# Mutating a nanobody against a Bacillaceae PRD domain protein, one candidate at a time

The target is a PRD domain-containing protein from Bacillaceae, and the binder is a nanobody of 124 residues. All the binding conclusions here, structures and outcomes alike, come from computational prediction; nothing was measured.

Target sequence: MKYENLLNQYKSLWQNRQLITDENTPEQVLKMTIQRELLDENAHPRVRKSLYEKFYQAIKRINESTLVAEDKEELISIHIFLMEQLRK

Starting nanobody sequence: QVQLVESGGSLVQPGGSLRLSCAASGRTDSLKLMGWFRQAPGKEREFVAAIDSYDDSTNYADSAKGRFTLSRDNTKNTVYLQMNSLKPDDTAVYYCAASELFVPYSDPEKYDYWGQGTQVTVSS

The predicted pose of the binder on its target:
Amino acid sequence: MKYENLLNQYKSLWQNRQLITDENTPEQVLKMTIQRELLDENAHPRVRKSLYEKFYQAIKRINESTLVAEDKEELISIHIFLMEQLRK
Amino acid sequence: QVQLVESGGSLVQPGGSLRLSCAASGRTDSLKLMGWFRQAPGKEREFVAAIDSYDDSTNYADSAKGRFTLSRDNTKNTVYLQMNSLKPDDTAVYYCAASELFVPYSDPEKYDYWGQGTQVTVSS
């Protein structure tokens, strides 16, 4: 239930994104999609934006959205977790 | 680099219980998923269970749901697979696996690190 709601909120902000939905749970879909966005994996490698630019754009979009504060905090928490791991 | 070491495989009777352990060492703070796969002779390696490092979310194969429980020891970089109500069909080599990325947890080709395997035999 928690991740179904979070995934729906994420989708409302990232419309028209392809999701990995086959055998994956809402939790896995959300985490993998955020990871893919932060790594800019849909772009050609030679024109990919940096991890830091993608992170900035994501946090700004979430913070400026109409989501309730609890959902914003959780989405930002997931992004920070992934940023800390990926920037190493 | 990460090393995974499984332990706990044994011969047990049907209906019995067994607990497998997987200890991770090395740069374990980079891991996002740890899990278990199994392979019976002549069959493909199949997903059993996985746990993530963000909030300890667990995911189980249908064959494991209700009988197996995956947990983590936060202080030891160790995951445990508690297997209850064991059946002959559970006989396999059980492998611990780990990934530095969130990946489809049922896809063994996406996992970066593997242990050597531990044999579980369920026989009457």
């Amino acid at each position: 239930m928690k991740y179904e709601n979070l995934l729906n909120q994420y989708k409302s902000l990232w419309q028209n994104r392809q999701l990995i939905t086959d055998e994956n749970t809402p939790e896995q879909v959300l985490k993998m999609t955020i990871q893919r966005e932060l790594l800019d994996e849909n772009a050609h490698p030679r024109v990919r934006k940096s991890l830091y630019e993608k992170f900035y754009q994501a946090i700004k979009r979430i913070n400026e959205s109409t989501l309730v504060a609890e959902d914003k905090e959780e989405l930002i928490s997931i992004h920070i977790f992934l940023m800390e791991q990926l920037r190493k | 680099q990460v090393q995974l070491v499984e332990s706990g495989g044994s011969l047990v009777q049907p209906g019995g219980s067994l607990r497998l352990s997987c200890a991770a060492s090395g740069r374990t703070d980079s891991l996002k998923l740890m899990g278990w796969f199994r392979q019976a002779p002549g069959k493909e390696r199949e997903f059993v269970a996985a746990i993530d490092s963000y909030d300890d979310s667990t995911n189980y194969a249908d064959s494991a749901k209700g009988r197996f429980t995956l947990s983590r020891d936060n202080t030891k970089n160790t995951v445990y697979l508690q297997m209850n109500s064991l059946k002959p069909d559970d006989t396999a080599v059980y492998y611990c696996a780990a990934s530095e990325l969130f990946v489809p947890y049922s896809d063994p080709e996406k996992y970066d690190y593997w242990g050597q395997g531990t044999q579980v035999t369920v026989s009457s």

Residues are numbered sequentially along each chain, not by an antibody numbering scheme.

The modelled site is mostly helical. Its greasy part includes the target's Met32, Phe81 and Leu82, with Gln35 and Gln85 nearby. Around that lie charged residues: Lys2, Glu27, Lys31, Glu74 and Lys88.

In the starting model, the binder's Phe102 sat against Lys31, Met32, Phe81 and Leu82, while Tyr54 covered Lys31, Ser77, Ile78 and Phe81. Asp52 and Asp55 both paired with Lys31, though each also lay near the like-charged Glu27. Asp29 paired with Lys88, and Asn59 hydrogen-bonded to Glu27. Each candidate below was built on the best design so far, starting from this one.

## 1. Val103Ile

Val103 is in CDR3, where its backbone hydrogen-bonded to the target's Gln28. The mutation made a nonpolar side chain slightly larger. The predicted binding outcome for Val103Ile, with the starting design as the point of comparison, was a wash, so the start was kept. The backbone hydrogen bond to Gln28 was still there with Ile103. That may be why little changed: both side chains are nonpolar, and the modelled contact came from the backbone.

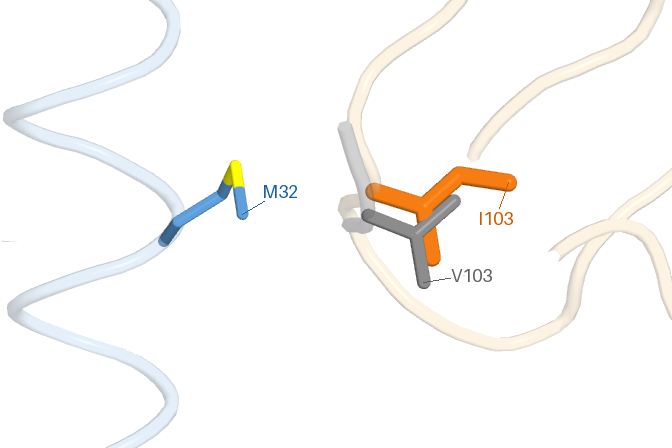
Close-up of Val103Ile, with the old side chain gray, the new one orange and the target's Met32 blue. These views use one predicted model apiece and draw its polar contacts as dashes; the text goes by what most predictions agree on, which may be fewer bonds.

## 2. Asp55Tyr

Asp55, in CDR2, made a salt bridge with the target's Lys31 and a hydrogen bond to Tyr3, with Glu27 as a like-charged neighbor. This mutation put a large aromatic ring in place of the acid. Asp55Tyr was predicted to be unfavorable for binding, and the start remained the best design so far. The model did not settle on a reliable placement for Tyr55, so its contacts can't be read. A plausible reason is the lost negative charge, since tyrosine cannot form a salt bridge with Lys31.

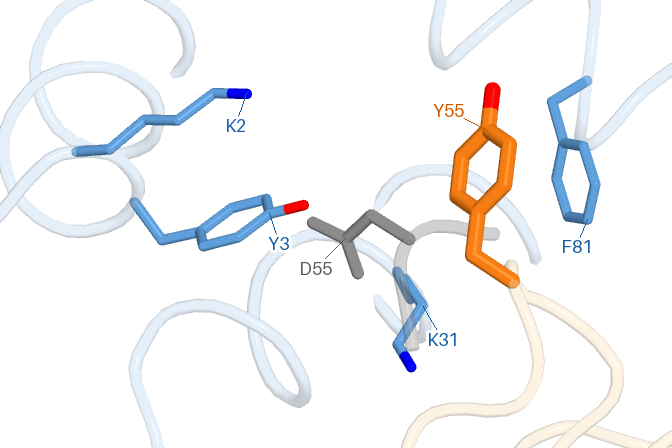
Close-up of Asp55Tyr, with the target's Lys2, Tyr3, Lys31 and Phe81.

## 3. Ser30Arg

Ser30 sits in CDR1 and only grazed the target's Gln85. Arginine is much longer and carries a positive charge. The binder with Ser30Arg was predicted to outbind the starting design, so it became the best design so far. The side chain of Arg30 hydrogen-bonded to the backbone of Lys88 and lay against that residue. The gain probably reflects reach: a long polar side chain found a partner that the short serine had not, even though Arg30 and Lys88 carry the same charge.

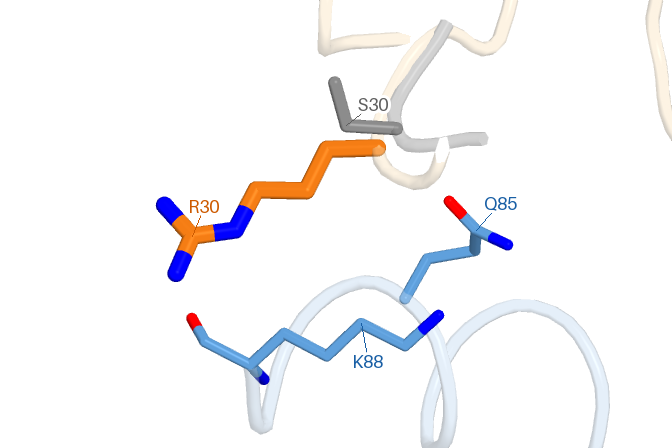
Close-up of Ser30Arg, with the target's Gln85 and Lys88.

## 4. Val103Leu/Tyr105Met

This candidate changed two CDR3 positions. Val103 made only slight contact with the target's Gln28 and Met32, while Tyr105 rested on Gln28. For Val103Leu/Tyr105Met, predicted binding to the target was much lower than for the Arg30 design, which stayed in place. Neither new side chain had a trustworthy position in the model, so the contacts do not explain the drop. Losing the tyrosine's aromatic ring may have contributed, but the two mutations were never separated.

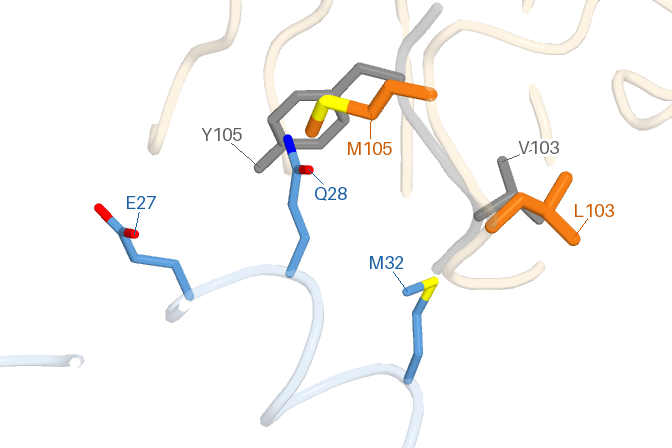
Close-up of Val103Leu/Tyr105Met, with the target's Glu27, Gln28 and Met32.

## 5. Val103Ile

The first mutation came back, this time with Arg30 present. Val103 was still making only light contact with the target's Gln28 and Met32. The predicted binding outcome for Val103Ile, against the best design so far, was again a wash, and the design kept Val103. Ile103 showed a backbone hydrogen bond to Gln28, but no predicted gain came with it. The simplest inference is that one extra carbon on a nonpolar side chain matters little here.

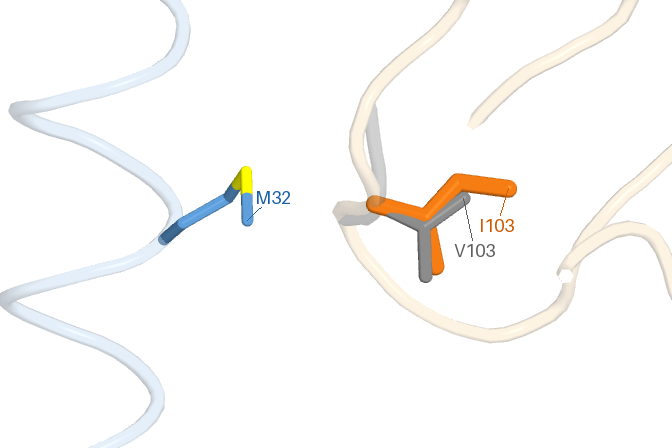
Close-up of Val103Ile in the Arg30 design, with the target's Met32.

## 6. Lys32Val/Val103Ile

Here Val103Ile was joined by a CDR1 mutation. Lys32 lay against the target's Leu82 and Gln85, and Val103 still touched Gln28 and Met32 only lightly. Lys32Val/Val103Ile was predicted to be strongly favorable for binding, and the pair was carried forward.

Val32 packed against Phe81 and Gln85, while Ile103 kept the same light contacts as before. Elsewhere, the backbone of Asp29 gained a hydrogen bond to Lys88, and Ser57 gained contact with Glu27 and a hydrogen bond to Lys31. Since Val103Ile alone had just made no difference on this background, the improvement probably came from Lys32Val, or from the two together. A small nonpolar side chain likely suits the greasy surface around Phe81 better than a charged lysine does.

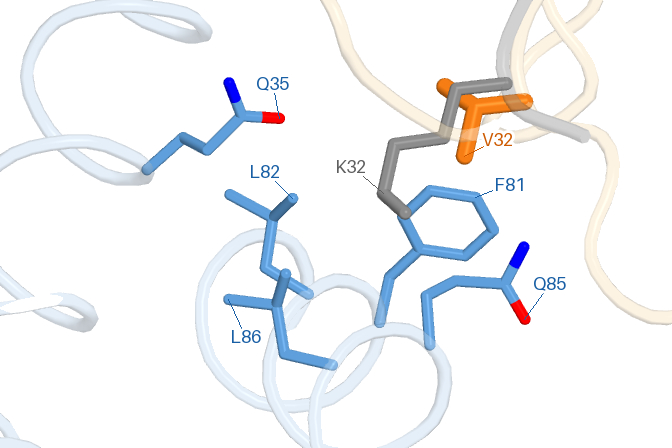
Close-up of Lys32Val, with the target's Gln35, Phe81, Leu82, Gln85 and Leu86.

## 7. Phe102Val

Phe102 is in CDR3. Its ring packed on the target's Lys31, Phe81 and Leu82, and its backbone hydrogen-bonded to Gln35. Valine is nonpolar too, but smaller and not aromatic. The binder with Phe102Val was predicted to underperform the best design so far by a wide margin, so Phe102 stayed.

Val102 kept the backbone hydrogen bond and touched Lys31, Met32 and Gln35, but it no longer packed on Phe81 or Leu82. Contacts from Ser57 and Asn59 to the target also disappeared. With only one mutation involved, the loss belongs to this change, and the likely reason is that valine is too small to fill the phenylalanine's place.

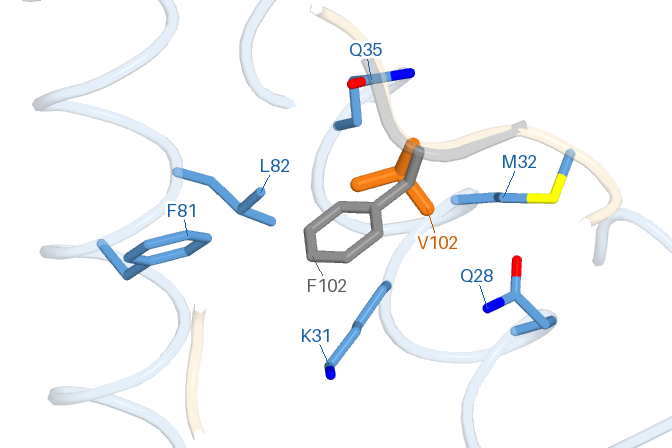
Close-up of Phe102Val, with the target's Gln28, Lys31, Met32, Gln35, Phe81 and Leu82.

## 8. Asp29Lys/Leu101Gly

Asp29, in CDR1, paired with the target's Lys88 through both a salt bridge and a backbone hydrogen bond. Leu101, in CDR3, packed on Gln35. For Asp29Lys/Leu101Gly, predicted binding was lower than for the best design so far, which was left unchanged. Lys29 only skimmed Gln85, Gly101 barely met Gln35, and Arg30 lost its hydrogen bond to the backbone of Lys88. Swapping an acid for a base beside Lys88 turns attraction into repulsion, a likely part of the problem, but the glycine's share is unknown.

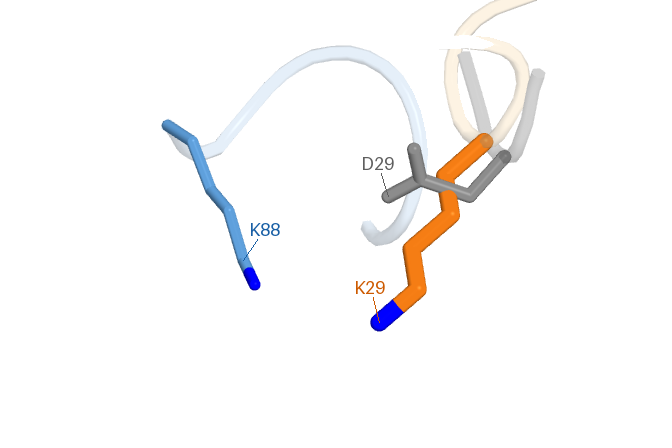
Close-up of Asp29Lys, with the target's Lys88.

## 9. Arg30His/Phe102Tyr

Arg30 held the backbone of the target's Lys88 with its side chain, and Phe102 packed on Lys31, Phe81 and Leu82. The predicted binding outcome for Arg30His/Phe102Tyr, compared with the best design so far, was a loss, and neither mutation was kept.

Tyr102 preserved the phenylalanine's contacts and added Met32. His30 instead hydrogen-bonded to the backbone of Gln85 and no longer touched Lys88. Asp29 lost both of its links to Lys88, and Asp55 lost its salt bridge with Lys31. The shorter histidine giving up Lys88 is a reasonable suspect, though the pair does not isolate it.

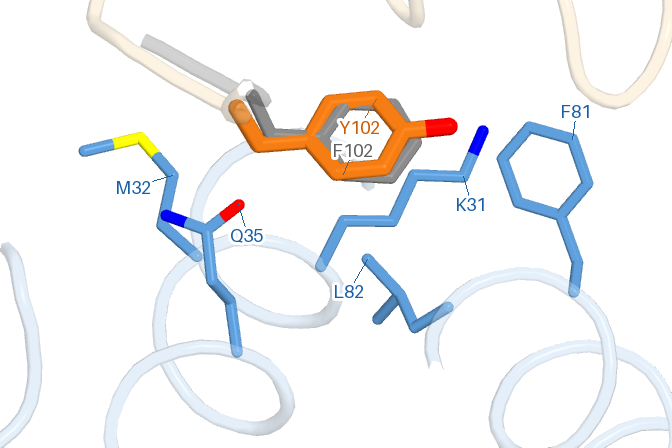
Close-up of Phe102Tyr, with the target's Lys31, Met32, Gln35, Phe81 and Leu82.

## 10. Arg30Leu/Phe102Met

The same two positions changed again, with the same starting contacts: Arg30 on the target's Lys88, and Phe102 on Lys31, Phe81 and Leu82. Arg30Leu/Phe102Met was predicted to be unfavorable for binding, so the best design so far was retained. Leu30 still lay against Lys88 but could not hydrogen-bond through its side chain. Met102 packed on Lys31 and Met32 without reaching Phe81 or Leu82. Either the lost polar group or the lost aromatic ring could account for the result.

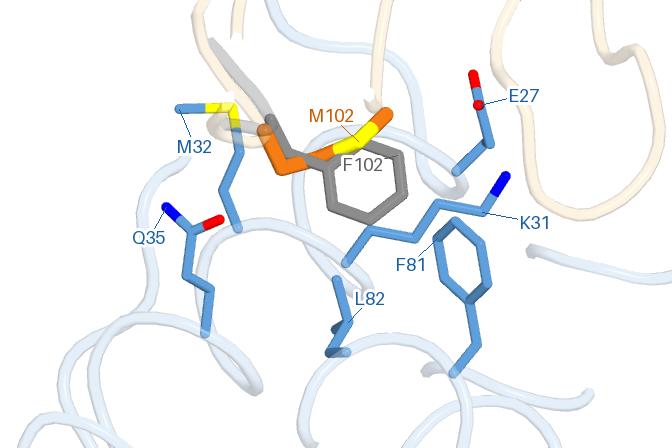
Close-up of Phe102Met, with the target's Glu27, Lys31, Met32, Gln35, Phe81 and Leu82.

## 11. Asp29Leu/Leu101Thr

Asp29 still paired with the target's Lys88, and Leu101 still packed on Gln35. This time the acid became a neutral, nonpolar residue and the leucine a smaller, polar one. The binder with Asp29Leu/Leu101Thr was predicted to underperform the best design so far, and was dropped. Leu29 and Thr101 made only marginal contact with Gln85 and Gln35, respectively, and Ser57 lost its hydrogen bond to Lys31. Leucine cannot form the salt bridge with Lys88, which probably hurt, but Thr101 may share the blame.

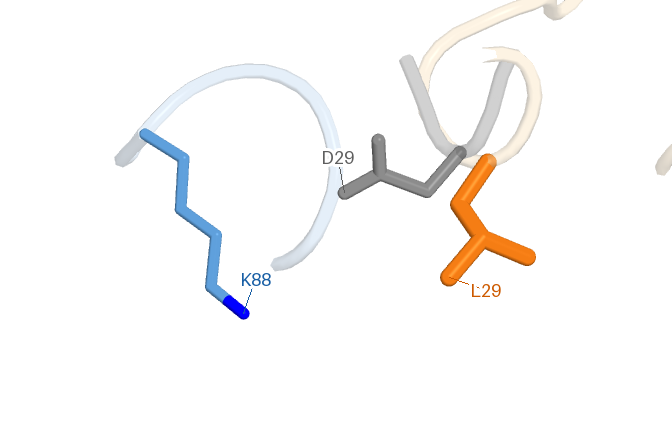
Close-up of Asp29Leu, with the target's Lys88.

## 12. Met34Val/Asp52Leu

Met34, in CDR1, had no lasting contact with the target. Asp52, in CDR2, made a salt bridge with Lys31 while sitting near the like-charged Glu27. For Met34Val/Asp52Leu, predicted binding was far lower, and the best design so far stood.

Neither new residue held a stable contact. Asp29's salt bridge with Lys88, Val32's packing on Phe81 and Tyr54's hydrogen bond to Ser77 were lost as well. Losing the acid that paired with Lys31 is the clearest candidate cause, although Met34Val could have acted indirectly.

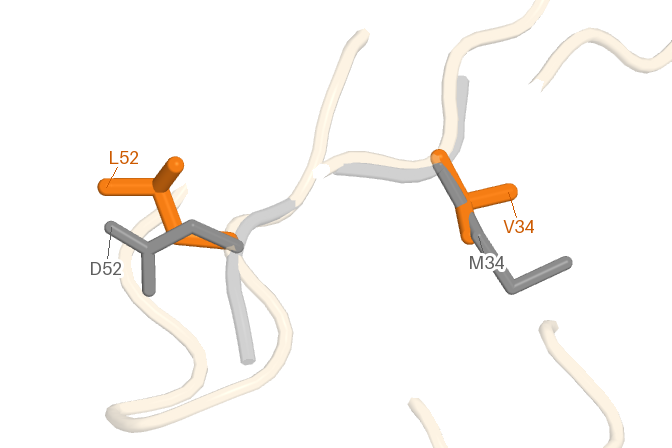
Close-up of Met34Val/Asp52Leu, with the old binder laid onto the new pose and no target residue close enough to be drawn.

## 13. Ser57His/Asn59Lys

Both positions are in CDR2 and face the target's Glu27. Ser57 packed on it and hydrogen-bonded to Lys31, while Asn59 hydrogen-bonded to Glu27. The predicted binding outcome for Ser57His/Asn59Lys, relative to the best design so far, was a loss, so both original residues were kept.

His57 packed on Glu27 and hydrogen-bonded to it, and Tyr54 gained contact with Lys31. Lys59, however, merely brushed Asn24 and Gln28. A lysine near a glutamate looks sensible on charge alone, yet no salt bridge appeared in the model. The missing Asn59 hydrogen bond may explain the loss, but this pair cannot prove it.

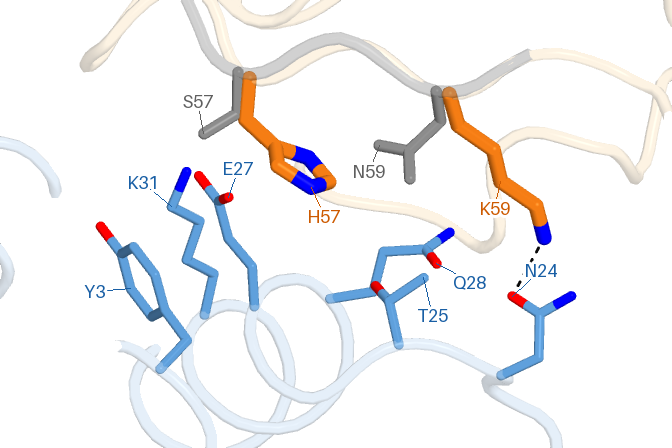
Close-up of Ser57His/Asn59Lys, with the target's Tyr3, Asn24, Thr25, Glu27, Gln28 and Lys31.

## 14. Val32Ala/Ser57Thr

Val32 packed on the target's Phe81 and Gln85, and Ser57 contacted Glu27 and Lys31. Val32Ala/Ser57Thr was predicted to be highly unfavorable for binding, and the best design so far carried on unchanged. Ala32 retained only a faint touch on Gln85. Thr57 still packed on Glu27 but lost the hydrogen bond to Lys31. Asp29 also lost its links to Lys88, while Tyr54 gained contact with Lys31. Alanine probably offers too little nonpolar surface beside Phe81, though Ser57Thr was not tested separately.

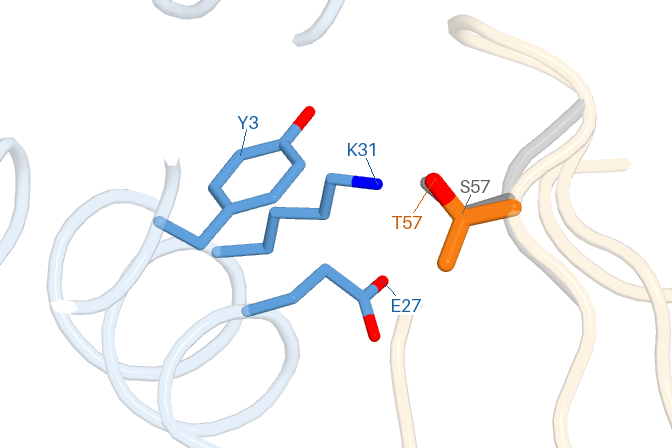
Close-up of Ser57Thr, with the target's Tyr3, Glu27 and Lys31.

## 15. Leu33Ile/Ser57His

Ser57His returned, now with Asn59 intact and a CDR1 mutation alongside. Leu33 had no lasting contact with the target, while Ser57 packed on Glu27 and hydrogen-bonded to Lys31. The binder with Leu33Ile/Ser57His was predicted to outbind the best design so far, and replaced it.

His57 packed on both Tyr3 and Glu27, giving up the hydrogen bond to Lys31. Ile33, like Leu33, had no steady contact. The larger aromatic side chain reaching Tyr3 is a likely source of the gain, but a subtle effect from Ile33 cannot be excluded.

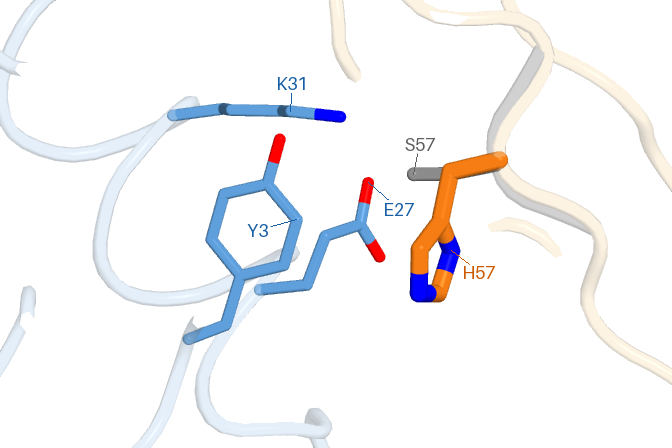
Close-up of Ser57His, with the target's Tyr3, Glu27 and Lys31.

## 16. Leu101Val/Phe102Gly

These neighbors in CDR3 covered the target's greasy patch and its edge: Leu101 packed on Gln35, and Phe102 on Lys31, Phe81 and Leu82, with a backbone hydrogen bond to Gln35. For Leu101Val/Phe102Gly, predicted binding was drastically lower, and the best design so far was not altered. The model gave no dependable placement for either new residue. Glycine has no side chain to replace the phenylalanine's ring, which probably explains much of the damage, but Leu101Val was not isolated.

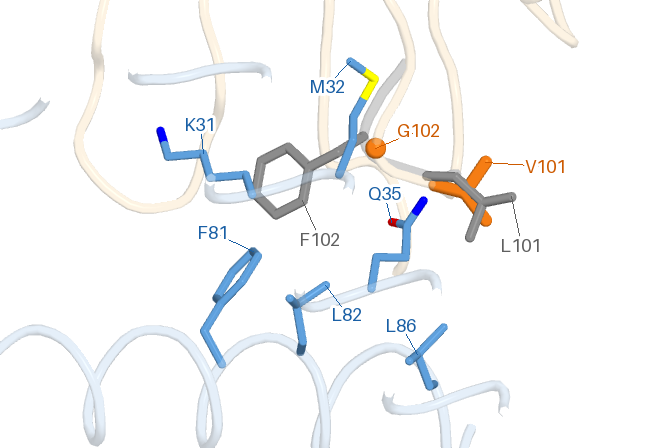
Close-up of Leu101Val/Phe102Gly, with the variant laid onto the earlier design's pose and the target's Lys31, Met32, Gln35, Phe81, Leu82 and Leu86.

## 17. Asp55Ser

In the His57 design, Asp55 formed salt bridges with the target's Lys2 and Lys31 and a hydrogen bond to Tyr3, with Glu74 as a like-charged neighbor. Serine is small and polar but uncharged. The predicted binding outcome for Asp55Ser, with the best design so far as the reference, was a heavy loss, so Asp55 stayed.

Ser55 hydrogen-bonded to Glu27 and Lys31, His57 gained a hydrogen bond to Glu27, and Tyr54 gained contact with Lys31. Those additions evidently did not compensate in the prediction. The likely reason is the loss of the negative charge that had paired with two lysines.

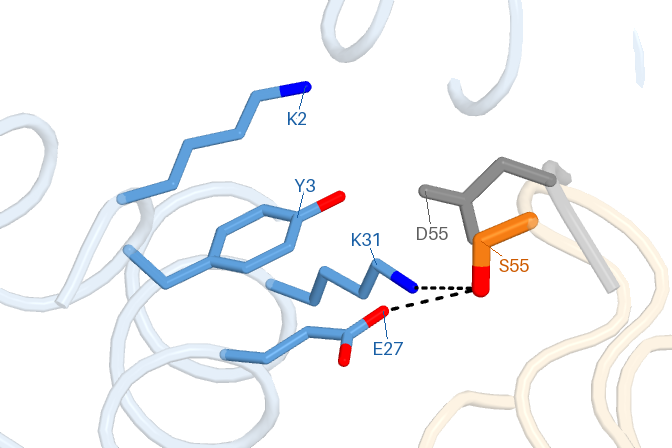
Close-up of Asp55Ser, with the target's Lys2, Tyr3, Glu27 and Lys31.

## The final design

The overall best was the Leu33Ile/Ser57His candidate, which carries Ser30Arg, Lys32Val, Leu33Ile, Ser57His and Val103Ile relative to the start. It was predicted to bind far better than the starting nanobody.

Final nanobody sequence: QVQLVESGGSLVQPGGSLRLSCAASGRTDRLVIMGWFRQAPGKEREFVAAIDSYDDHTNYADSAKGRFTLSRDNTKNTVYLQMNSLKPDDTAVYYCAASELFIPYSDPEKYDYWGQGTQVTVSS

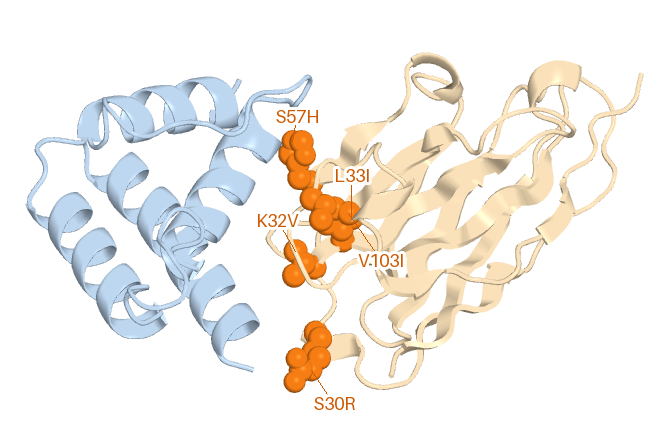
The whole final complex, with the target pale blue, the binder pale orange and the side chains that differ from the start shown as orange spheres.

## What this target wants from a binder

The predictions favor a nonpolar center ringed by well-placed charges. At the center, position 102 needs a large aromatic side chain to cover the target's Phe81 and Leu82. Phenylalanine is the best supported: valine alone was predicted to be far worse, and tyrosine, methionine and glycine all fell short in pairs. Position 32 favors valine over lysine, and alanine looks too small, although its test included a second mutation. Leu101 is worth keeping on Gln35, but its replacements were never tested alone.

Around the center, the target's lysines call for acids. Asp55 has the clearest case, since both tyrosine and serine were predicted to hurt on their own. Asp52, facing Lys31, and Asp29, facing Lys88, point the same way, with the caution that their losses came in pairs. At position 30, arginine helped by itself by reaching the backbone of Lys88; histidine and leucine looked poorer, though only alongside changes to Phe102.

Near Glu27, histidine at position 57 looks useful when Asn59 is kept, while lysine at 59 is a doubtful trade. Position 103 tolerates valine or isoleucine about equally. The things to avoid are shrinking the side chains at 102 and 32, removing the acids that face lysines, and assuming that a nearby opposite charge will form a salt bridge.